Interviewer: The target is trehalose 6-phosphate phosphatase from Pectobacteriaceae, with this sequence: MRQPDAFPAFRLSDSAFFFDIDGTLAEICARPEEATVPRGRLSLLHALFRACDGAVGIISGRRLADIDGLLVPLLLPAAGIHGGERRRADGTIHRCEARLPAELSLRLKYWVDQHPGAFLEAKGDTAVALHYRQCPECEPEALGLASALSEDYPQWAAQPGKCVVEIKPERVNKGAALRTFMTEAPFQGRLPVFVGDDLTDEQGFDAAQALGGIGIKIGAGPTCARHRLPSVDAVGEWLSGLTTLADPPCADKAVSR

The starting minibinder is: GSDEILELIERIEDPKIRRAWELVYEFPPDDRLDLVNRYLIVYPDQSEILNELFEAILRKLRQ

The predicted pose of the binder on its target:
Amino acid sequence: MRQPDAFPAFRLSDSAFFFDIDGTLAEICARPEEATVPRGRLSLLHALFRACDGAVGIISGRRLADIDGLLVPLLLPAAGIHGGERRRADGTIHRCEARLPAELSLRLKYWVDQHPGAFLEAKGDTAVALHYRQCPECEPEALGLASALSEDYPQWAAQPGKCVVEIKPERVNKGAALRTFMTEAPFQGRLPVFVGDDLTDEQGFDAAQALGGIGIKIGAGPTCARHRLPSVDAVGEWLSGLTTLADPPCADKAVSR
Amino acid sequence: GSDEILELIERIEDPKIRRAWELVYEFPPDDRLDLVNRYLIVYPDQSEILNELFEAILRKLRQ
Repeated sequence: MRQPDAFPAFRLSDSAFFFDIDGTLAEICARPEEATVPRGRLSLLHALFRACDGAVGIISGRRLADIDGLLVPLLLPAAGIHGGERRRADGTIHRCEARLPAELSLRLKYWVDQHPGAFLEAKGDTAVALHYRQCPECEPEALGLASALSEDYPQWAAQPGKCVVEIKPERVNKGAALRTFMTEAPFQGRLPVFVGDDLTDEQGFDAAQALGGIGIKIGAGPTCARHRLPSVDAVGEWLSGLTTLADPPCADKAVSR
Repeated sequence: GSDEILELIERIEDPKIRRAWELVYEFPPDDRLDLVNRYLIVYPDQSEILNELFEAILRKLRQ
């Protein structure tokens, strides 16, 4: 039952929604700084936020500052760097304190020195990406090294991508970020819906579904998500349908103002 | 004519916050209070100017 068929009905008062950005809310661009979220989609996202009483968040590989820039003027609860930094609904920020072991970093540097075309991208003291686009024949060795490092340092995990493998704390992933949000107001007690398009979103889909919610995969390819939408445009159409069908609590809001 | 909200936005020194508030002003009036409230929560050290904006938006909605 990996392929999606039809979506369940959502009660927005009982649901919590989490979105990736790239390939989900925004088209993937050649350069990350070129990505945009159309104003109409921002309006729909805000309408969903209101309809869910604030239970809408972002879970992305981007930094929080980049998330905020893409979604301006929205300031949503958000996890950046796959959860390495997180802004709660109450505005407080939590950052991962884990630091790459020095020996792990040295093993990566030694390997890269032996493989022309490969290079390391440090992501602060917390994570490192091993890039091999200019050495594509290095992929089996790069993935093998990352796997061996995560076996030797079990609090660290390998996260493969396109011609890259990232080594980051095992507890920093989109599933963990989702689970943490779901312990906090206003998310707590709701059924989570996680929407994403990439391999890093698979742990988010798994986490949402383990909590009784659903994952929605954007685009083609194997996935553990029980549901699928074909494109970024389809996400926009889906959001429009959700916010059009929800009756706003206008009477309650008018009285309580 | 001068718009009180636009004049307050011009007084915001942080360019990221000022740009955000220029965009908030383009949203429907009912949405502006919700958006402003998120900024008050996330930037409590900016509360003086942000509270002035909140009150100005609220006054305009009551008209």

Designer: All structures and changes in binding here are predictions, not measurements.

Interviewer: What happens with V42D?

Designer: The binder's Val42, in helix 3, rests against the target's Leu75 and Arg87. With aspartate there, predicted affinity decreases sharply, and the starting design stays the best so far. The variant has no reliably modelled pose, so its contacts are unknown. Burying a charge beside that leucine probably costs more than the nearby arginine can repay.

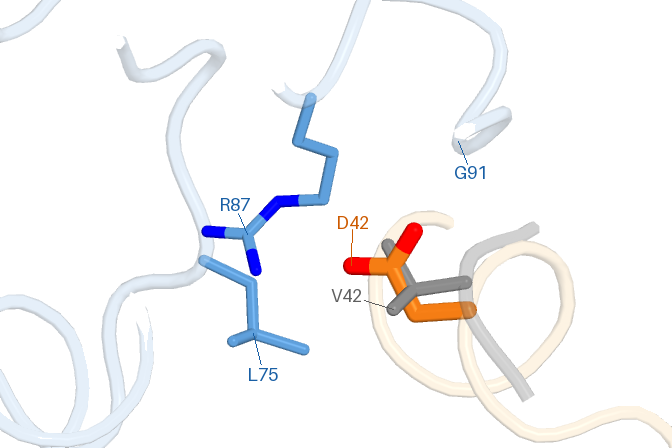
V42D is overlaid on the earlier design's pose, with the old side chain gray, the new one orange and target Leu75, Arg87 and Gly91 blue. The close-ups each come from a single predicted structure, whose polar contacts are dashed; the text follows the consensus of the predictions, so the two can differ.

Interviewer: And L35F, in the same helix?

Designer: Leu35 touches the target's His46 and Leu74. Predicted binding is improved, making this the best design so far. Phenylalanine keeps both contacts and also reaches target Pro73, which suggests that the broader ring covers this largely nonpolar patch more fully.

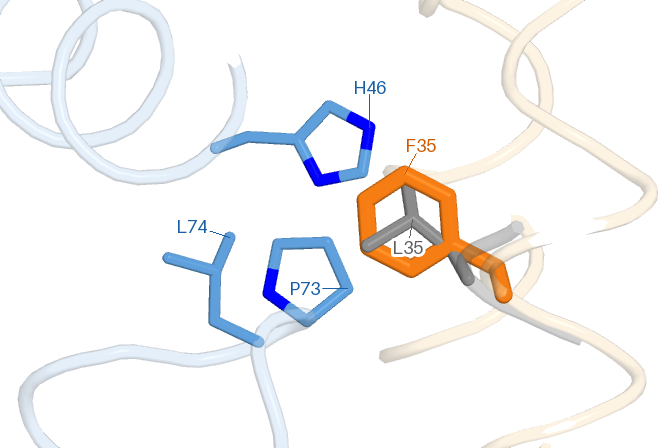
L35F is shown with target His46, Pro73 and Leu74.

Interviewer: What does adding F54K do?

Designer: Phe54 lies in binder helix 4 and has no lasting contact with the target. Predicted affinity increases, so the mutation is kept alongside L35F. The lysine makes no steady contact either, and the interface doesn't explain the gain.

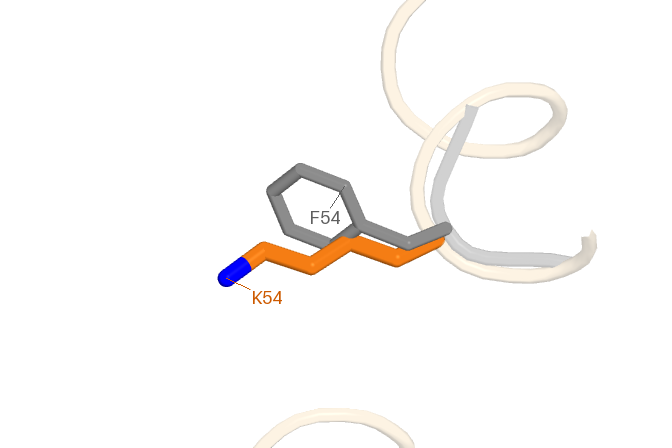
F54K is shown with no target residue close enough to draw.

Interviewer: How about Y39M?

Designer: The binder's Tyr39, in helix 3, lies against target Pro73 and Leu75 and hydrogen-bonds to the Pro73 backbone. Predicted binding is reduced, so tyrosine stays. Methionine touches only Leu75. Binder Asp34 gains packing and a hydrogen bond with target His46, but these apparently don't make up for losing the ring.

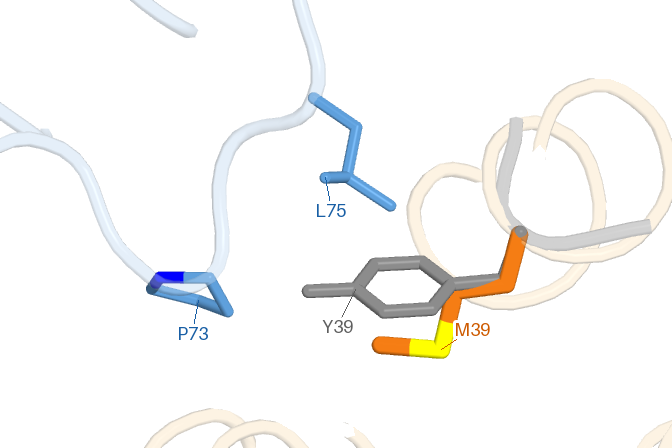
Y39M is shown with target Pro73 and Leu75.

Interviewer: Does L53I make a difference?

Designer: Leu53, in binder helix 4, doesn't consistently touch the target. Predicted binding is essentially unchanged, and leucine remains. Isoleucine also stays off the target, and it is probably similar enough to serve the same role in the helix.

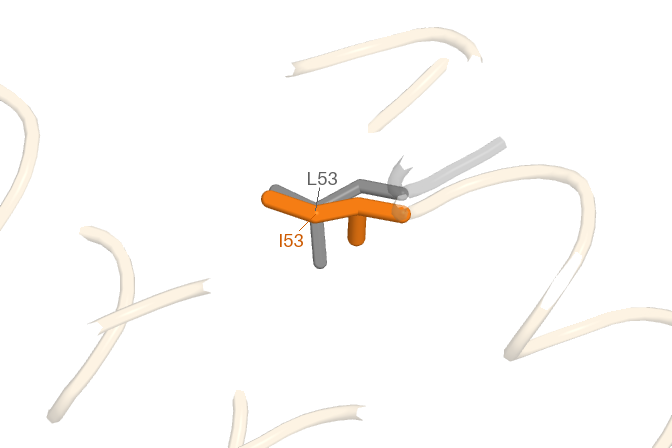
L53I is shown with no target residue near enough to include.

Interviewer: What about P28Y?

Designer: Pro28 sits in the binder loop between helices 2 and 3, without a steady target contact. Predicted affinity increases, and P28Y joins L35F+F54K in the best design so far. The tyrosine settles against target Ser43, His46 and Pro73 and hydrogen-bonds to that serine, while binder Phe27 loses its contact with Pro73. The gain plausibly comes from bringing an unused position into the interface.

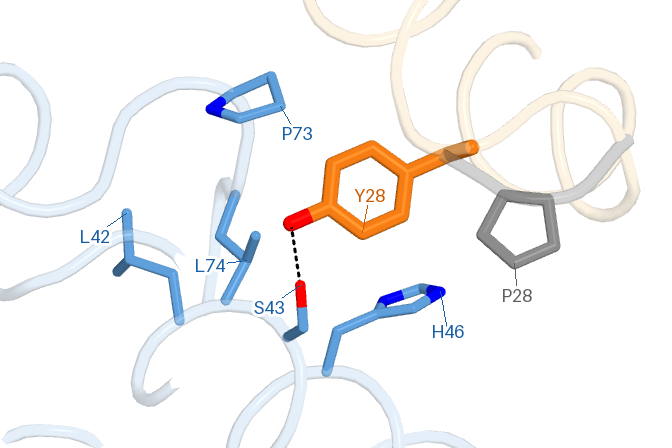
P28Y is shown with target Leu42, Ser43, His46, Pro73 and Leu74.

Interviewer: Back at binder position 35, how does F35A fare?

Designer: Phe35 spans the target's His46, Pro73 and Leu74. Predicted binding is greatly reduced, so phenylalanine is retained. Alanine holds none of those contacts, and binder Arg38 also stops packing against target Leu75. Together with the leucine comparison, this suggests that the patch needs a bulky hydrophobic group to fill it.

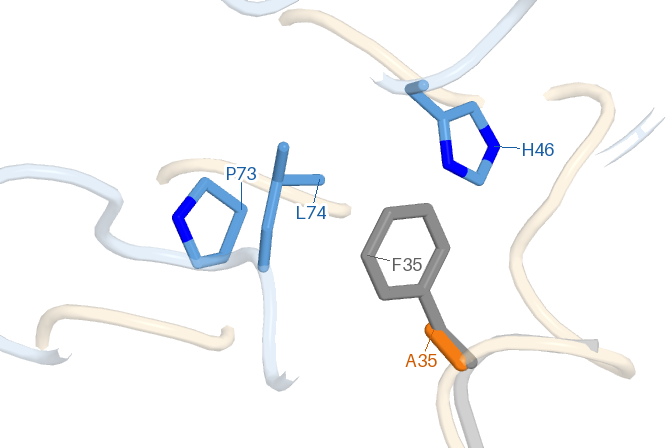
F35A is shown with target His46, Pro73 and Leu74.

Interviewer: What if Y28F removes the loop tyrosine's hydroxyl?

Designer: Binder Tyr28 hydrogen-bonds to target Ser43 and leans on Ser43, His46 and Pro73. Predicted binding is about the same, and tyrosine stays. Phenylalanine preserves the packing without the hydrogen bond, so that bond seems to add little.

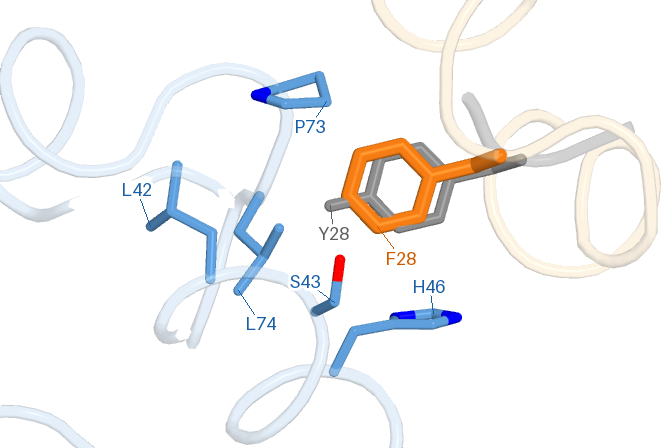
Y28F is shown with target Leu42, Ser43, His46, Pro73 and Leu74.

Interviewer: And adding a hydroxyl next door, with F27Y?

Designer: Phe27, in binder helix 2, now lies against the target's Arg39. Predicted affinity hardly moves, so the mutation is left out. Tyrosine meets the same arginine, and its hydroxyl appears to find no partner on the target.

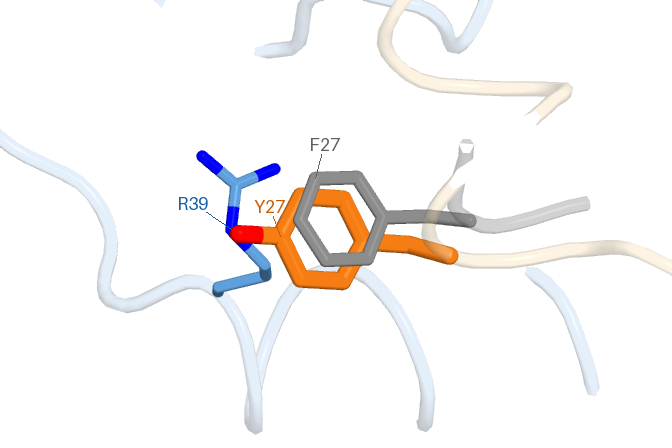
F27Y is shown beside target Arg39.

Interviewer: What comes of R38S?

Designer: Arg38, in binder helix 3, hydrogen-bonds to the backbone of target Leu75 and Ala89 and touches Leu75, but it also sits near the positive charge of target Arg87. Predicted binding is roughly unchanged, and Arg38 stays. Serine only grazes Leu75. Relief from charge repulsion may offset the lost bonds, or those bonds may be worth little to begin with.

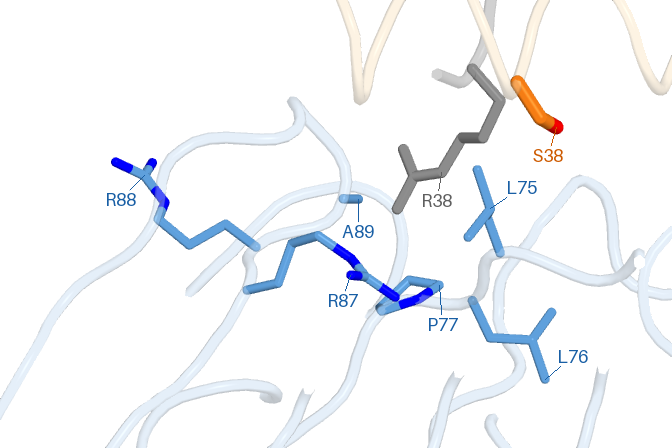
R38S is shown with target Leu75, Leu76, Pro77, Arg87, Arg88 and Ala89.

Interviewer: How does the design with Y39K do?

Designer: In the best design so far, binder Tyr39 hydrogen-bonds to the target's Pro73 backbone and contacts its Leu75. Predicted affinity decreases steeply, so the mutation is dropped. Lysine still reaches Leu75, but the hydrogen bond is gone, and binder Ala20 loses touch with Pro73. Like methionine, lysine lacks a ring, and placing a charge against this nonpolar surface probably adds a further penalty.

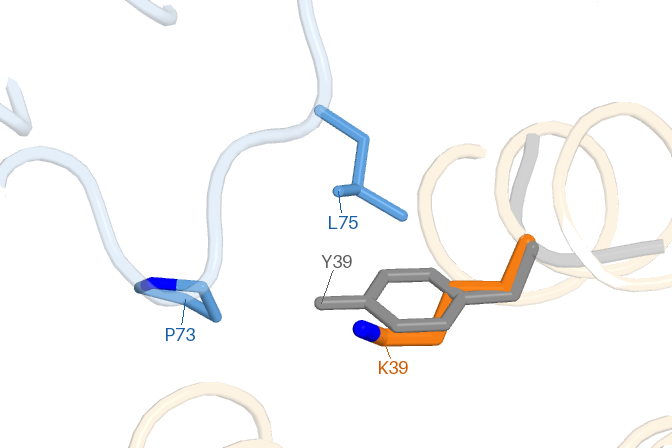
Y39K is shown with target Pro73 and Leu75.

Interviewer: What does Y28H do in the binder's loop?

Designer: It replaces the tyrosine that covers target Ser43, His46 and Pro73 and bonds to the serine. Predicted binding is effectively unchanged, and Tyr28 remains. Histidine touches only Ser43, so the wider contacts seem dispensable. What tyrosine, phenylalanine and histidine share is a ring against that serine, though simply replacing proline could also help the loop.

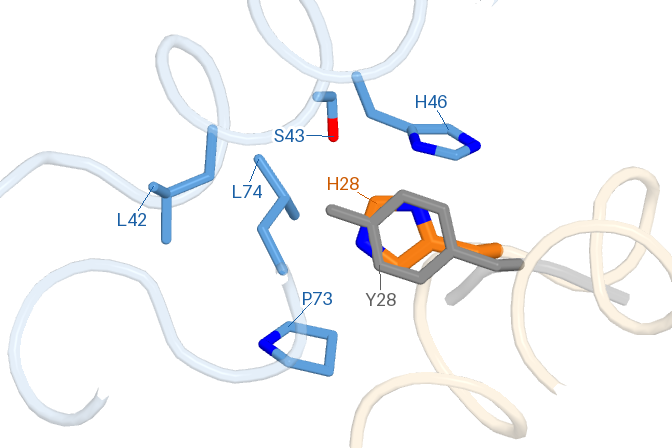
Y28H is shown with target Leu42, Ser43, His46, Pro73 and Leu74.

Interviewer: And R38Q?

Designer: Binder Arg38, as before, bonds to the target backbone at Leu75 and Ala89, close to target Arg87. Predicted affinity stays about level, so arginine is kept. Glutamine retains the packing and hydrogen bond at Leu75 but loses the bond to Ala89. Since serine does about as well, this position appears tolerant.

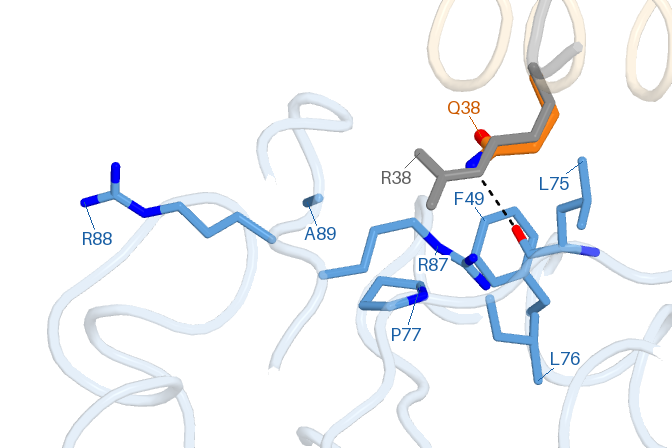
R38Q is shown with target Phe49, Leu75, Leu76, Pro77, Arg87, Arg88 and Ala89.

Interviewer: What is the effect of I41K?

Designer: Ile41, in binder helix 3, rests on the target's Asp90. Predicted binding is much the same, and isoleucine stays. Lysine touches Asp90 without forming a salt bridge, which may be why the opposite charges bring no benefit.

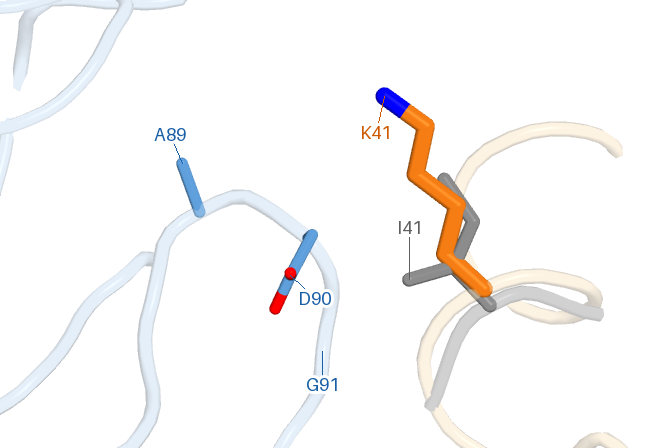
I41K is shown with target Ala89, Asp90 and Gly91.

Interviewer: How about Y39F?

Designer: This takes the hydroxyl off binder Tyr39, which bonds to the target's Pro73 backbone and sits against its Leu75. Predicted binding is practically unchanged, so tyrosine is retained. Phenylalanine contacts only Leu75, just as methionine and lysine do, yet escapes their penalty. That points to the aromatic ring mattering more than the hydrogen bond.

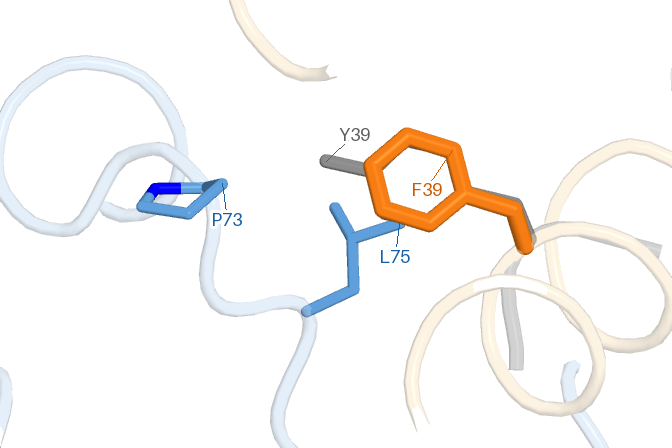
Y39F is shown with target Pro73 and Leu75.

Interviewer: What happens with I41E?

Designer: Here a negative charge replaces binder Ile41, next to target Asp90. Predicted affinity shows no real change, and the mutation isn't carried forward. Glutamate merely brushes target Ala89, Asp90 and Gly91. With either charge tolerated, this position probably lies at the water-exposed rim of the interface.

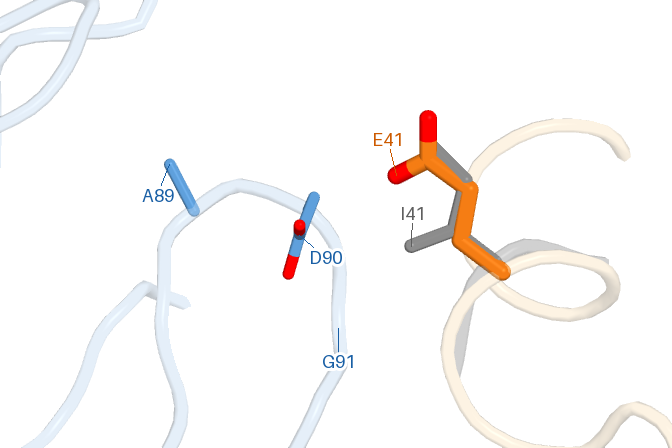
I41E is shown with target Ala89, Asp90 and Gly91.

Interviewer: Which design is best overall?

Designer: The one carrying P28Y+L35F+F54K. Its predicted binding is greatly improved over the start, and its interface is modelled with confidence. Its sequence is: GSDEILELIERIEDPKIRRAWELVYEFYPDDRLDFVNRYLIVYPDQSEILNELKEAILRKLRQ

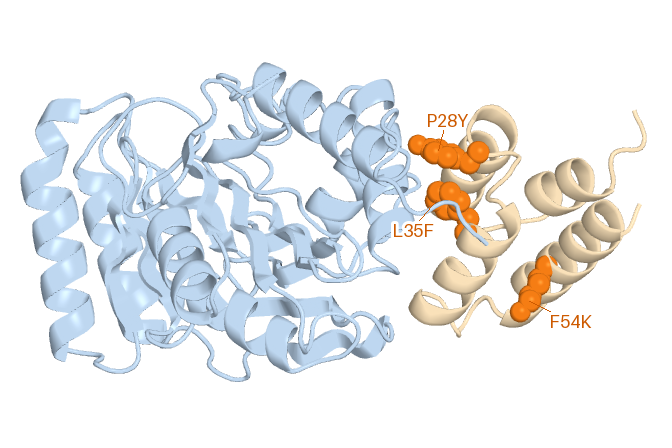
The whole final complex is shown with the target pale blue, the binder pale orange and the side chains changed by P28Y+L35F+F54K as orange spheres.

Interviewer: So what does this target want from a binder?

Designer: The predictions favor nonpolar cover for the target loop from Val72 to Leu75 and for nearby His46, much of it supplied by binder helix 3. On the binder, that means a large hydrophobic side chain at position 35, with phenylalanine the best of those tried, tyrosine or phenylalanine at 39, and valine over aspartate at 42. They also favor a ring at binder position 28, against target Ser43, and lysine over phenylalanine at binder position 54, for reasons the contacts don't reveal.

In the model, binder Ala20, Leu23, Val24 and Tyr43 help cover the same loop, and binder Asp31 and Asp34 form salt bridges with target Arg50, though no mutation tests their importance. Binder positions 27, 38, 41 and 53 tolerate the substitutions tried, and the hydrogen bonds from positions 28, 38 and 39 each appear dispensable. What the predictions argue against is shrinking the binder's side chain at 35, losing the ring at 39, or putting a charge against target Leu75 with lysine at 39 or aspartate at 42.